Nanobody design review: a Sordariomycetes NACHT-NTPase and P-loop NTPases N-terminal domain-containing protein

The target was the NACHT-NTPase and P-loop NTPases N-terminal domain-containing protein from Sordariomycetes.

Target sequence, possibly one domain of the protein: MAVDIEELIILPFREVVERGKEATTNAEEAQNEDPEQAKQMMKFATMITKEGERALKRLQPLWDNQVEKHGDMFKEIIADNDEIAEKRRVLEELLYDFEDFIELGTFDSSKFAEVQAATRSFALDVLDSIKRMKIETKTPTTPLPARTGTAVAEW

Starting nanobody, numbered sequentially along the chain: QVQLQESGGGLVQAGGSLRLSCAASGRTRSIREIGWFRQAPGKEREFVTAIREFGSDINYADSVKGRFTISRDNAKNTAYLQMNSLKPEDTAVYYCAGTKSRDGLTLENADYWGQGTQVTVSS

Predicted starting complex, target first:
């Protein structure tokens, strides 16, 4: 296998967390020179860090459980899903642009917002695919509570 | 700045196998694709294979398709080239290369190069 399929799906979320931590460090280094911008950068760095961490916390156990039950067949089904692949590619491109943006030392809150939105969108599609497979194998003992609004509201 | 370091070259008999490694250090998250070129004595440097840092998009030169396999380990920032069914015409210096370009890795757009590692395939 040219690439570990688990890394294909999980790695972008780890990279979001790492980008957020890097932005936090940059904000701390800028504190004395521009405290107001540092405060804003810290806010947005925290936002994407938490988004990536939430994705990992929710997805990793569900991923591990499906791999235990279904092995490589589960991995291949997720890897072949075109909608997941598209959202993965969108997030990956934003992460490349974000790396260049961070290294140039500029601050633009819209770059953080784009990463957050793409992270959430990709995570929700992976989660939804896992939940559909879970329904085919076993019914929960209690119904999942209904959530108001869209799938984003469940997040 | 990115540094690339190849390893794993050597002498091998025809039909044999060899695995090259390319370790990346520095600003490695800026690399969109990483891959391999080779240059035989008296010939132009030619593309062998490349892989995206994210995703699983892989390209192979026709001459190596089915015999060579590129892979990567993102935790180690290392790309691998597994070369099987080696032929004397595979004899070359193998160069690891990386690009920041969205257009995929080519000889013209490579931003980073390794020093090269010699692969010699004897008959």
């Amino acid at each position: 296998m040219a690439v570990d399929i688990e890394e294909l799906i999980i790695l972008p979320f780890r990279e979001v967390v790492e980008r957020g931590k890097e932005a936090t460090t940059n904000a701390e280094e800028a504190q004395n020179e521009d405290p107001e911008q540092a405060k804003q950068m810290m806010k947005f760095a925290t936002m994407i860090t938490k988004e990536g961490e939430r994705a990992l916390k929710r997805l990793q156990p569900l991923w591990d459980n499906q791999v235990e039950k279904h092995g490589d067949m589960f991995k291949e089904i997720i890897a072949d899903n075109d909608e997941i692949a598209e959202k993965r590619r969108v997030l990956e491109e934003l992460l490349y642009d974000f790396e260049d943006f961070i290294e140039l030392g500029t601050f633009d809150s819209s770059k953080f917002a784009e990463v957050q939105a793409a992270t959430r969108s990709f995570a929700l599609d992976v989660l939804d695919s896992i939940k559909r497979m879970k329904i085919e194998t076993k019914t929960p003992t209690t119904p999942l509570p209904a959530r108001t609004g869209t799938a984003v509201a469940e997040w | 700045q990115v540094q690339l370091q190849e390893s794993g070259g050597g002498l091998v008999q025809a039909g044999g196998s060899l695995r090259l490694s390319c370790a990346a250090s520095g600003r490695t998250r800026s690399i969109r694709e990483i891959g391999w070129f080779r240059q035989a004595p008296g010939k132009e440097r030619e593309f062998v294979t490349a892989i995206r840092e994210f995703g699983s998009d892989i390209n192979y030169a026709d001459s190596v398709k089915g015999r060579f396999t590129i892979s990567r380990d993102n935790a180690k920032n290392t790309a691998y080239l597994q070369m099987n069914s080696l032929k004397p015409e595979d004899t070359a210096v193998y160069y690891c290369a990386g690009t920041k370009s969205r257009d995929g890795l080519t000889l013209e757009n490579a931003d980073y190069w390794g020093q090269g590692t010699q692969v010699t395939v004897s008959s």

All structures and binding outcomes here were predicted, not measured.

The first trial, R102K, had little consequence for predicted binding. Arg102, in the binder's CDR3, had formed salt bridges with the target's Glu93 and Asp97. Lysine kept the bridge to Asp97, while binder Arg29 gained packing against target Glu18. Retaining a positive charge beside these acids may have been enough. The starting design remained the current lead.

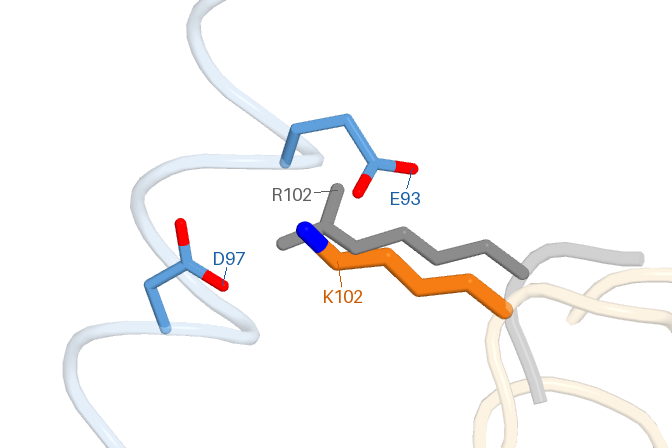
R102K near target Glu93 and Asp97, with the old side chain in gray, the new one in orange and target residues in blue. The close-ups each come from a single predicted structure, whose polar contacts are dashed; a bond that most other predictions lack is treated as absent in the text.

For the E53Y+D57E variant, predicted binding improved. In CDR2, Glu53 had only grazed the target's Tyr96, whereas Tyr53 packed against target Glu15 and hydrogen-bonded to it. Glu57 made no steady contact, giving up Asp57's salt bridge with target Arg89, and binder Arg52 no longer sat near that arginine's like charge. Replacing an acid with a hydrogen-bond donor plausibly suited this acidic surface, although the trial did not separate the substitutions. Both entered the current lead.

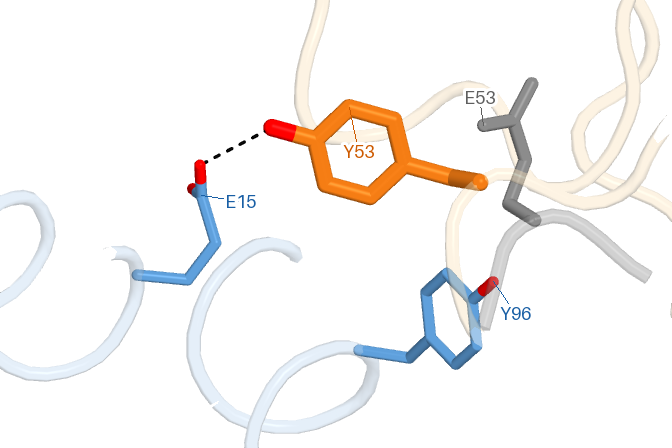
E53Y with target Glu15 and Tyr96.

Against the current lead, R32N+Y53S lost heavily on predicted affinity. Arg32, in CDR1, had bridged to the target's Glu93 and lain against Tyr96, while binder Tyr53 had engaged target Glu15. With shorter, neutral side chains at both positions, the binder could not be placed reliably. Lost charge, lost reach or both could have been responsible, and the pair was dropped.

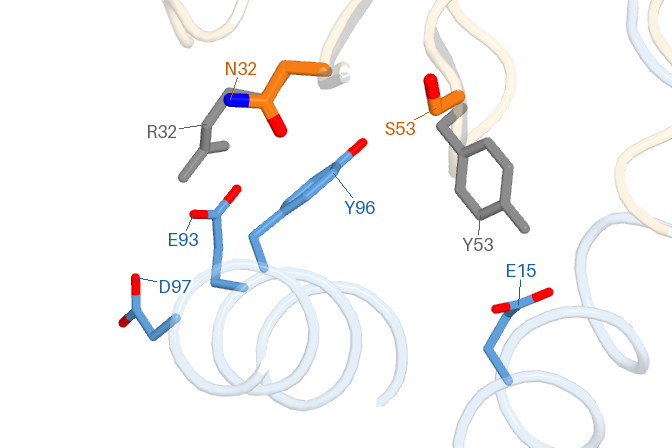
R32N+Y53S laid onto the earlier design's pose, with target Glu15, Glu93, Tyr96 and Asp97.

Y53W weakened predicted binding. Tryptophan lost the tyrosine's hydrogen bond and packing with target Glu15 and only brushed Tyr96. Elsewhere, binder Ile31 gained a backbone hydrogen bond to target Tyr96 and binder Ser71 packed against target Ala2, but the binder's Asp73 came near the like charge of target Glu7. The bulkier ring apparently could not present a donor to Glu15 as tyrosine had. Tyr53 stayed.

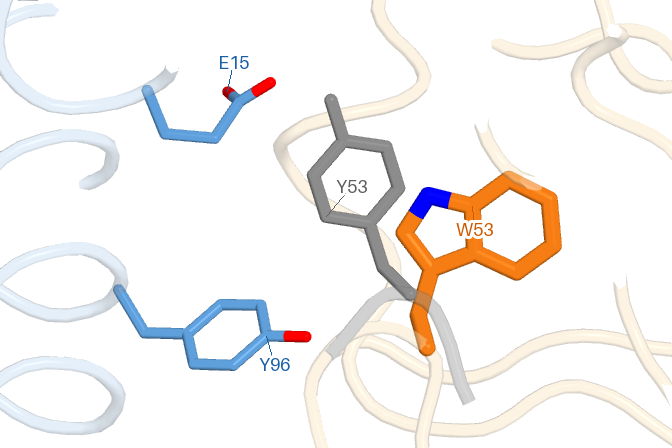
Y53W with target Glu15 and Tyr96.

With S30N+F54H, predicted binding deteriorated sharply, and no dependable bound arrangement emerged. Ser30, in CDR1, had only skimmed the target's Glu99 and Glu103. Phe54, in CDR2, had nestled among target Leu11, Pro12, Glu15, Glu92, Leu95 and Tyr96, with a backbone hydrogen bond to Tyr96. A smaller, more polar ring in that partly hydrophobic site was the likelier cause, though Asn30 could not be excluded. Neither substitution was kept.

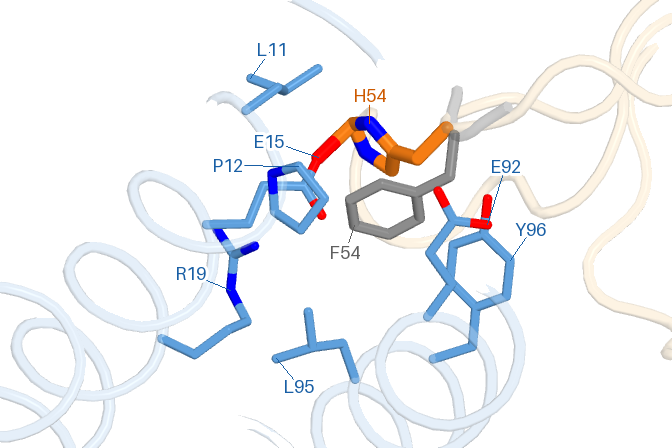
F54H with target Leu11, Pro12, Glu15, Glu92, Leu95 and Tyr96.

Compared with the current lead, F54G fell far behind on predicted affinity, again without a credible docked structure. Glycine removed the ring that had lain against the target's Leu11, Pro12, Leu95 and Tyr96, and would also have loosened the loop. This single substitution suggested that Phe54 was a hydrophobic anchor, and the phenylalanine was retained.

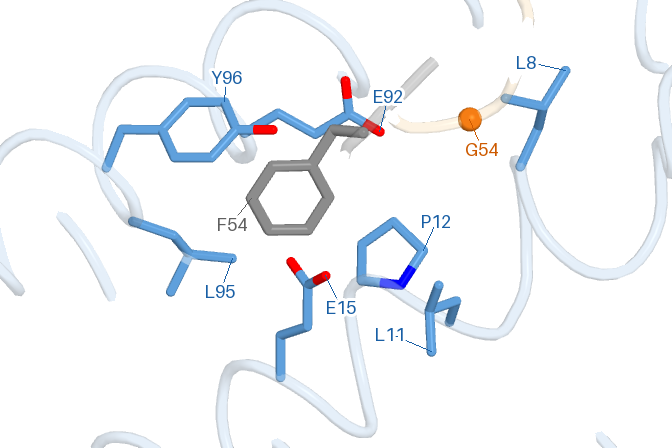
F54G with target Leu11, Pro12, Glu15, Glu92, Leu95 and Tyr96.

The consequence of R52N was much stronger predicted binding. Arg52, in CDR2, had formed a salt bridge with the target's Glu93, while asparagine made only glancing contact with Glu92 and Tyr96. Nearby, binder Ser56 gained a hydrogen bond to target Glu92. The shorter side chain may have let the loop settle more favorably, although the contacts alone hardly explained so large a gain. Asn52 joined the current lead.

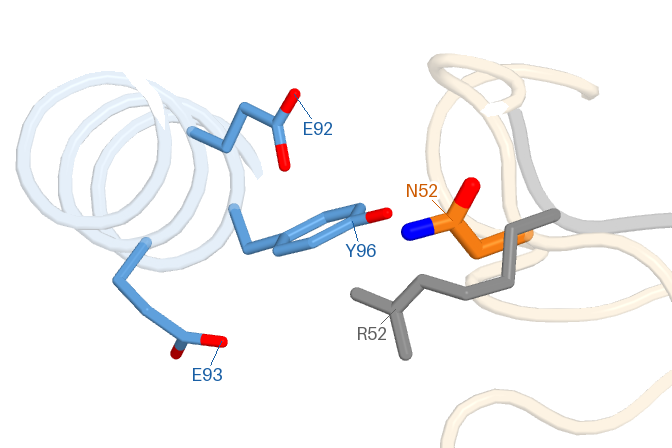
R52N with target Glu92, Glu93 and Tyr96.

For S30A+R102K, binding probably persisted about unchanged. Ala30 was as peripheral as the serine had been, and Lys102 only grazed target Glu93, losing the arginine's salt bridges to Glu93 and Asp97. Binder Arg29 switched a salt bridge from target Glu15 to Glu99, while binder Ile58 and Thr69 gained packing on target Val3 and Met1, respectively. Either these shifts compensated or the CDR3 bridges had contributed little. The current lead stood.

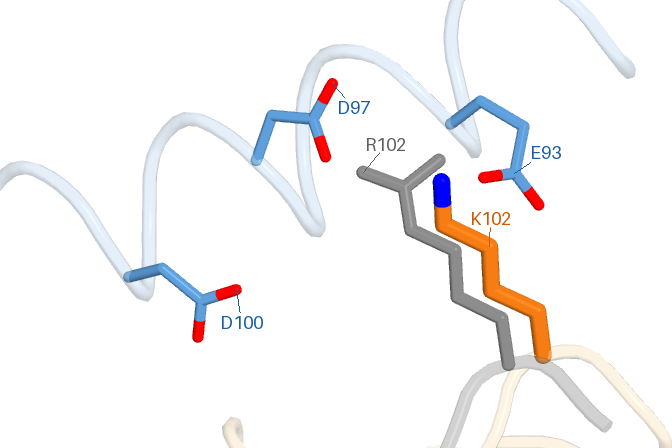
R102K with target Glu93, Asp97 and Asp100.

Against the current lead, R32H+Y53H was a large loss in predicted affinity. His32 still lay against the target's Tyr96 but lacked the arginine's salt bridges to Glu93 and Asp100. His53 kept the hydrogen bond to target Glu15 and the packing on Glu15 and Tyr96, losing only a backbone hydrogen bond to Tyr96. Binder Arg102 picked up contacts with target Tyr96 and Asp100, while binder Arg29 lost its bridge to Glu15. Because histidine is mostly neutral, the missing charge at position 32 was the main suspect, though it was not isolated. Both substitutions were discarded.

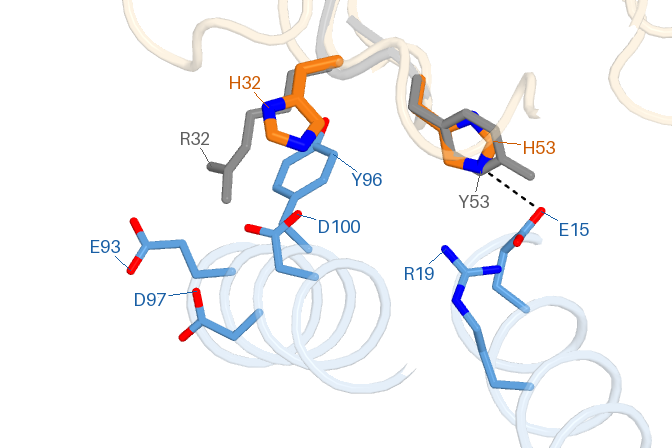
R32H+Y53H with target Glu15, Glu93, Tyr96 and Asp100.

G104T+D111A strengthened predicted binding. Neither CDR3 position made steady contact with the target, before or after. Elsewhere, binder Asn52 gained a hydrogen bond to target Tyr96, and binder Arg102 traded its salt bridge with target Glu93 for one with Asp100. Threonine may have stiffened the loop, and removing an aspartate may have eased long-range repulsion from the acidic target, but neither effect was tested alone. Both substitutions were carried into the current lead.

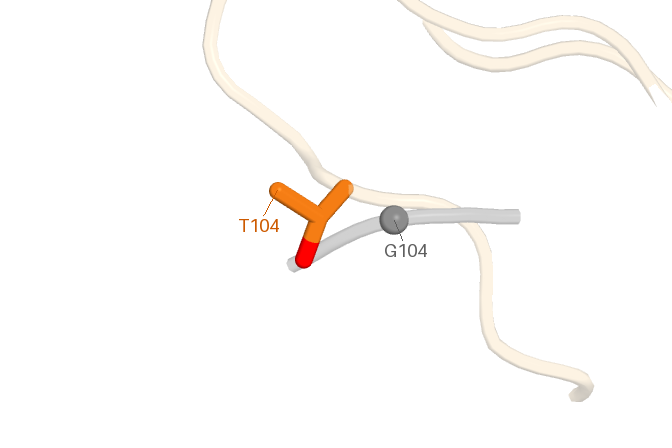
G104T, with no target residue close enough to be drawn.

For R29K+S30A, predicted binding stayed about level. Arg29, in CDR1, had bridged to the target's Glu15 and Glu22 and packed against Glu99 and Arg19, despite sharing the latter's charge. Lysine kept all of this except the bridge to Glu22, which binder Arg27 also lost. Ala30 only brushed target Glu99. The Glu22 bridges therefore seemed dispensable, and the current lead was unchanged.

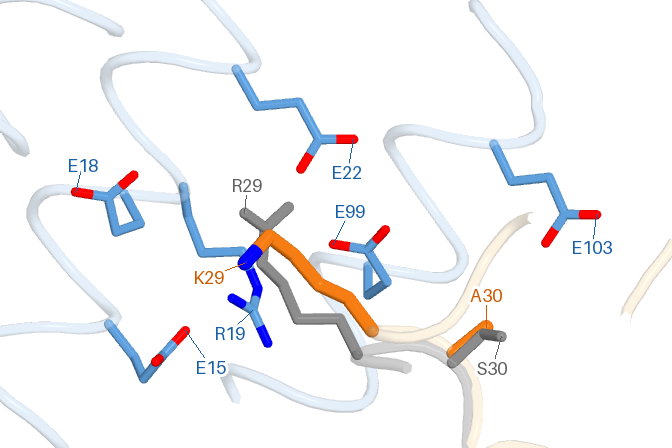
R29K+S30A with target Glu15, Arg19, Glu22, Glu99 and Glu103.

On its own, R29K roughly tied the current lead on predicted affinity. Here lysine bridged to neither Glu15 nor Glu22 of the target, though it still packed on Glu99 and sat near Arg19. Binder Arg102 also lost its bridge to target Asp100. Such exposed ion pairs may add little because water competes for them. Arg29 stayed.

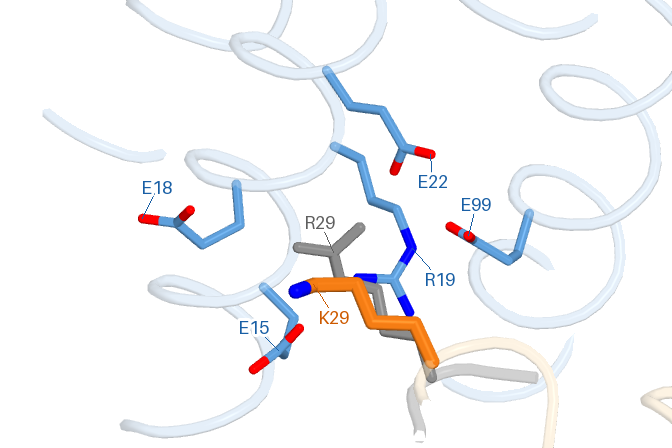
R29K with target Glu15, Arg19, Glu22 and Glu99.

S30A alone preserved predicted binding. Alanine skimmed the target's Glu99 and Glu103 just as serine had, suggesting that the hydroxyl did little at this edge of the interface. The substitution was not adopted.

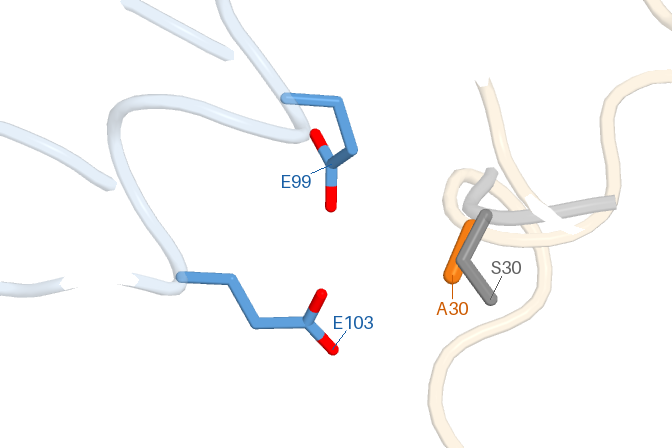
S30A with target Glu99 and Glu103.

For S56G+I58L, predicted binding dropped steeply. In CDR2, glycine gave up Ser56's hydrogen bond to the target's Glu92 and made only faint contact with Leu8 and Arg88. Leu58 packed on target Val3, whereas Ile58 had packed on Met1. Losing the hydrogen bond and loosening the loop offered a plausible explanation, but the altered packing could also have mattered. Ser56 and Ile58 were retained.

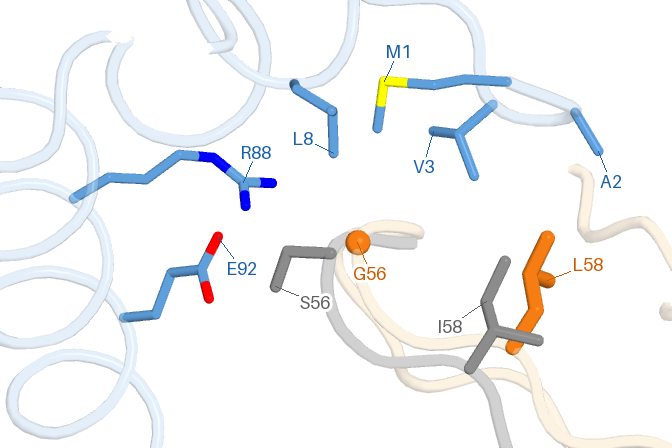
S56G+I58L with target Met1, Val3, Leu8, Arg88 and Glu92.

Against the current lead, R29F+R32Y ranked far lower on predicted affinity and could not be positioned with confidence. Neutral rings replaced the CDR1 arginines that had bridged to the target's Glu15 and Glu22 from position 29 and to Glu93 from position 32. Aromatic bulk was presumably a poor replacement for positive charge on this surface, and the pair was set aside.

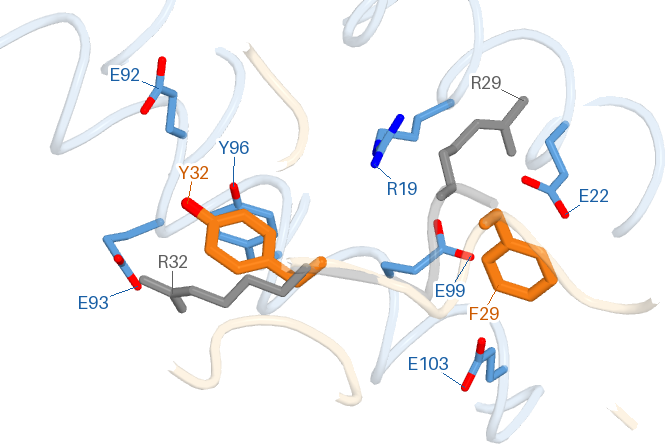
R29F+R32Y laid onto the earlier design's pose, with target Arg19, Glu22, Glu93, Tyr96 and Glu99.

The consequence of R32Y alone was much weaker predicted binding, also with no reliable bound structure. Tyrosine might in principle stack on the target's Tyr96, but it could not reproduce the arginine's salt bridge to Glu93. This substitution was thus sufficient for a severe loss, leaving the effect of Phe29 unknown. Arg32 was kept.

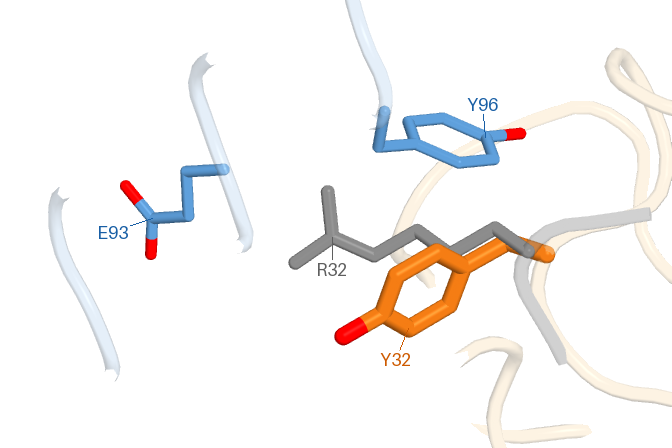
R32Y with target Glu93 and Tyr96.

The best design overall carried R52N+E53Y+D57E+G104T+D111A. It was predicted to bind far better than the starting nanobody, with a confidently modelled interface.

Final sequence: QVQLQESGGGLVQAGGSLRLSCAASGRTRSIREIGWFRQAPGKEREFVTAINYFGSEINYADSVKGRFTISRDNAKNTAYLQMNSLKPEDTAVYYCAGTKSRDTLTLENAAYWGQGTQVTVSS

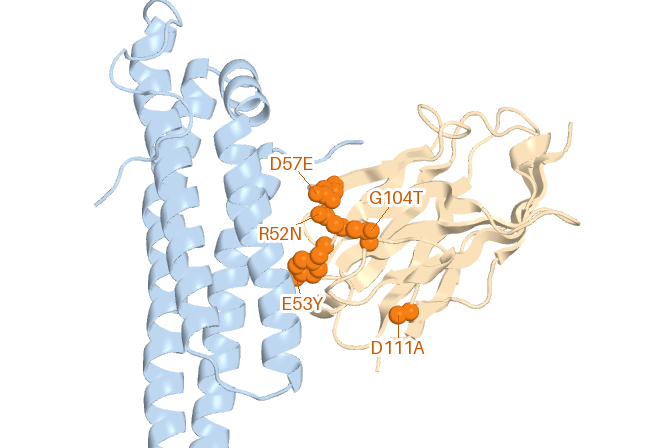
The final complex, with the target in pale blue, the binder in pale orange and side chains that differ from the start as orange spheres.

On this largely acidic, helical surface, the predictions favored a hydrophobic ring at binder position 54, seated among the target's Leu11, Pro12, Leu95 and Tyr96, and a long cationic side chain at position 32, reaching target Glu93 and lying against Tyr96. Every variant that replaced Phe54 or Arg32 fared far worse. Around these, the favored binder had Tyr53 hydrogen-bonding to target Glu15, a compact polar Asn52 beside target Tyr96, and Ser56 hydrogen-bonding to target Glu92, the last supported only by a paired substitution. Thr104 and Ala111 were favored together, without steady target contact.

The periphery was more forgiving, accepting lysine at binder positions 29 and 102 and alanine at 30. Binder Arg27 bridged to target Glu22, Glu99 and Glu103 but was never varied. The predictions argued against neutralizing position 32, shrinking position 54, enlarging Tyr53 to tryptophan, or combining Gly56 with Leu58. They also cautioned against choosing residues for salt bridges alone, since arginine at position 52 formed one and asparagine was still strongly preferred.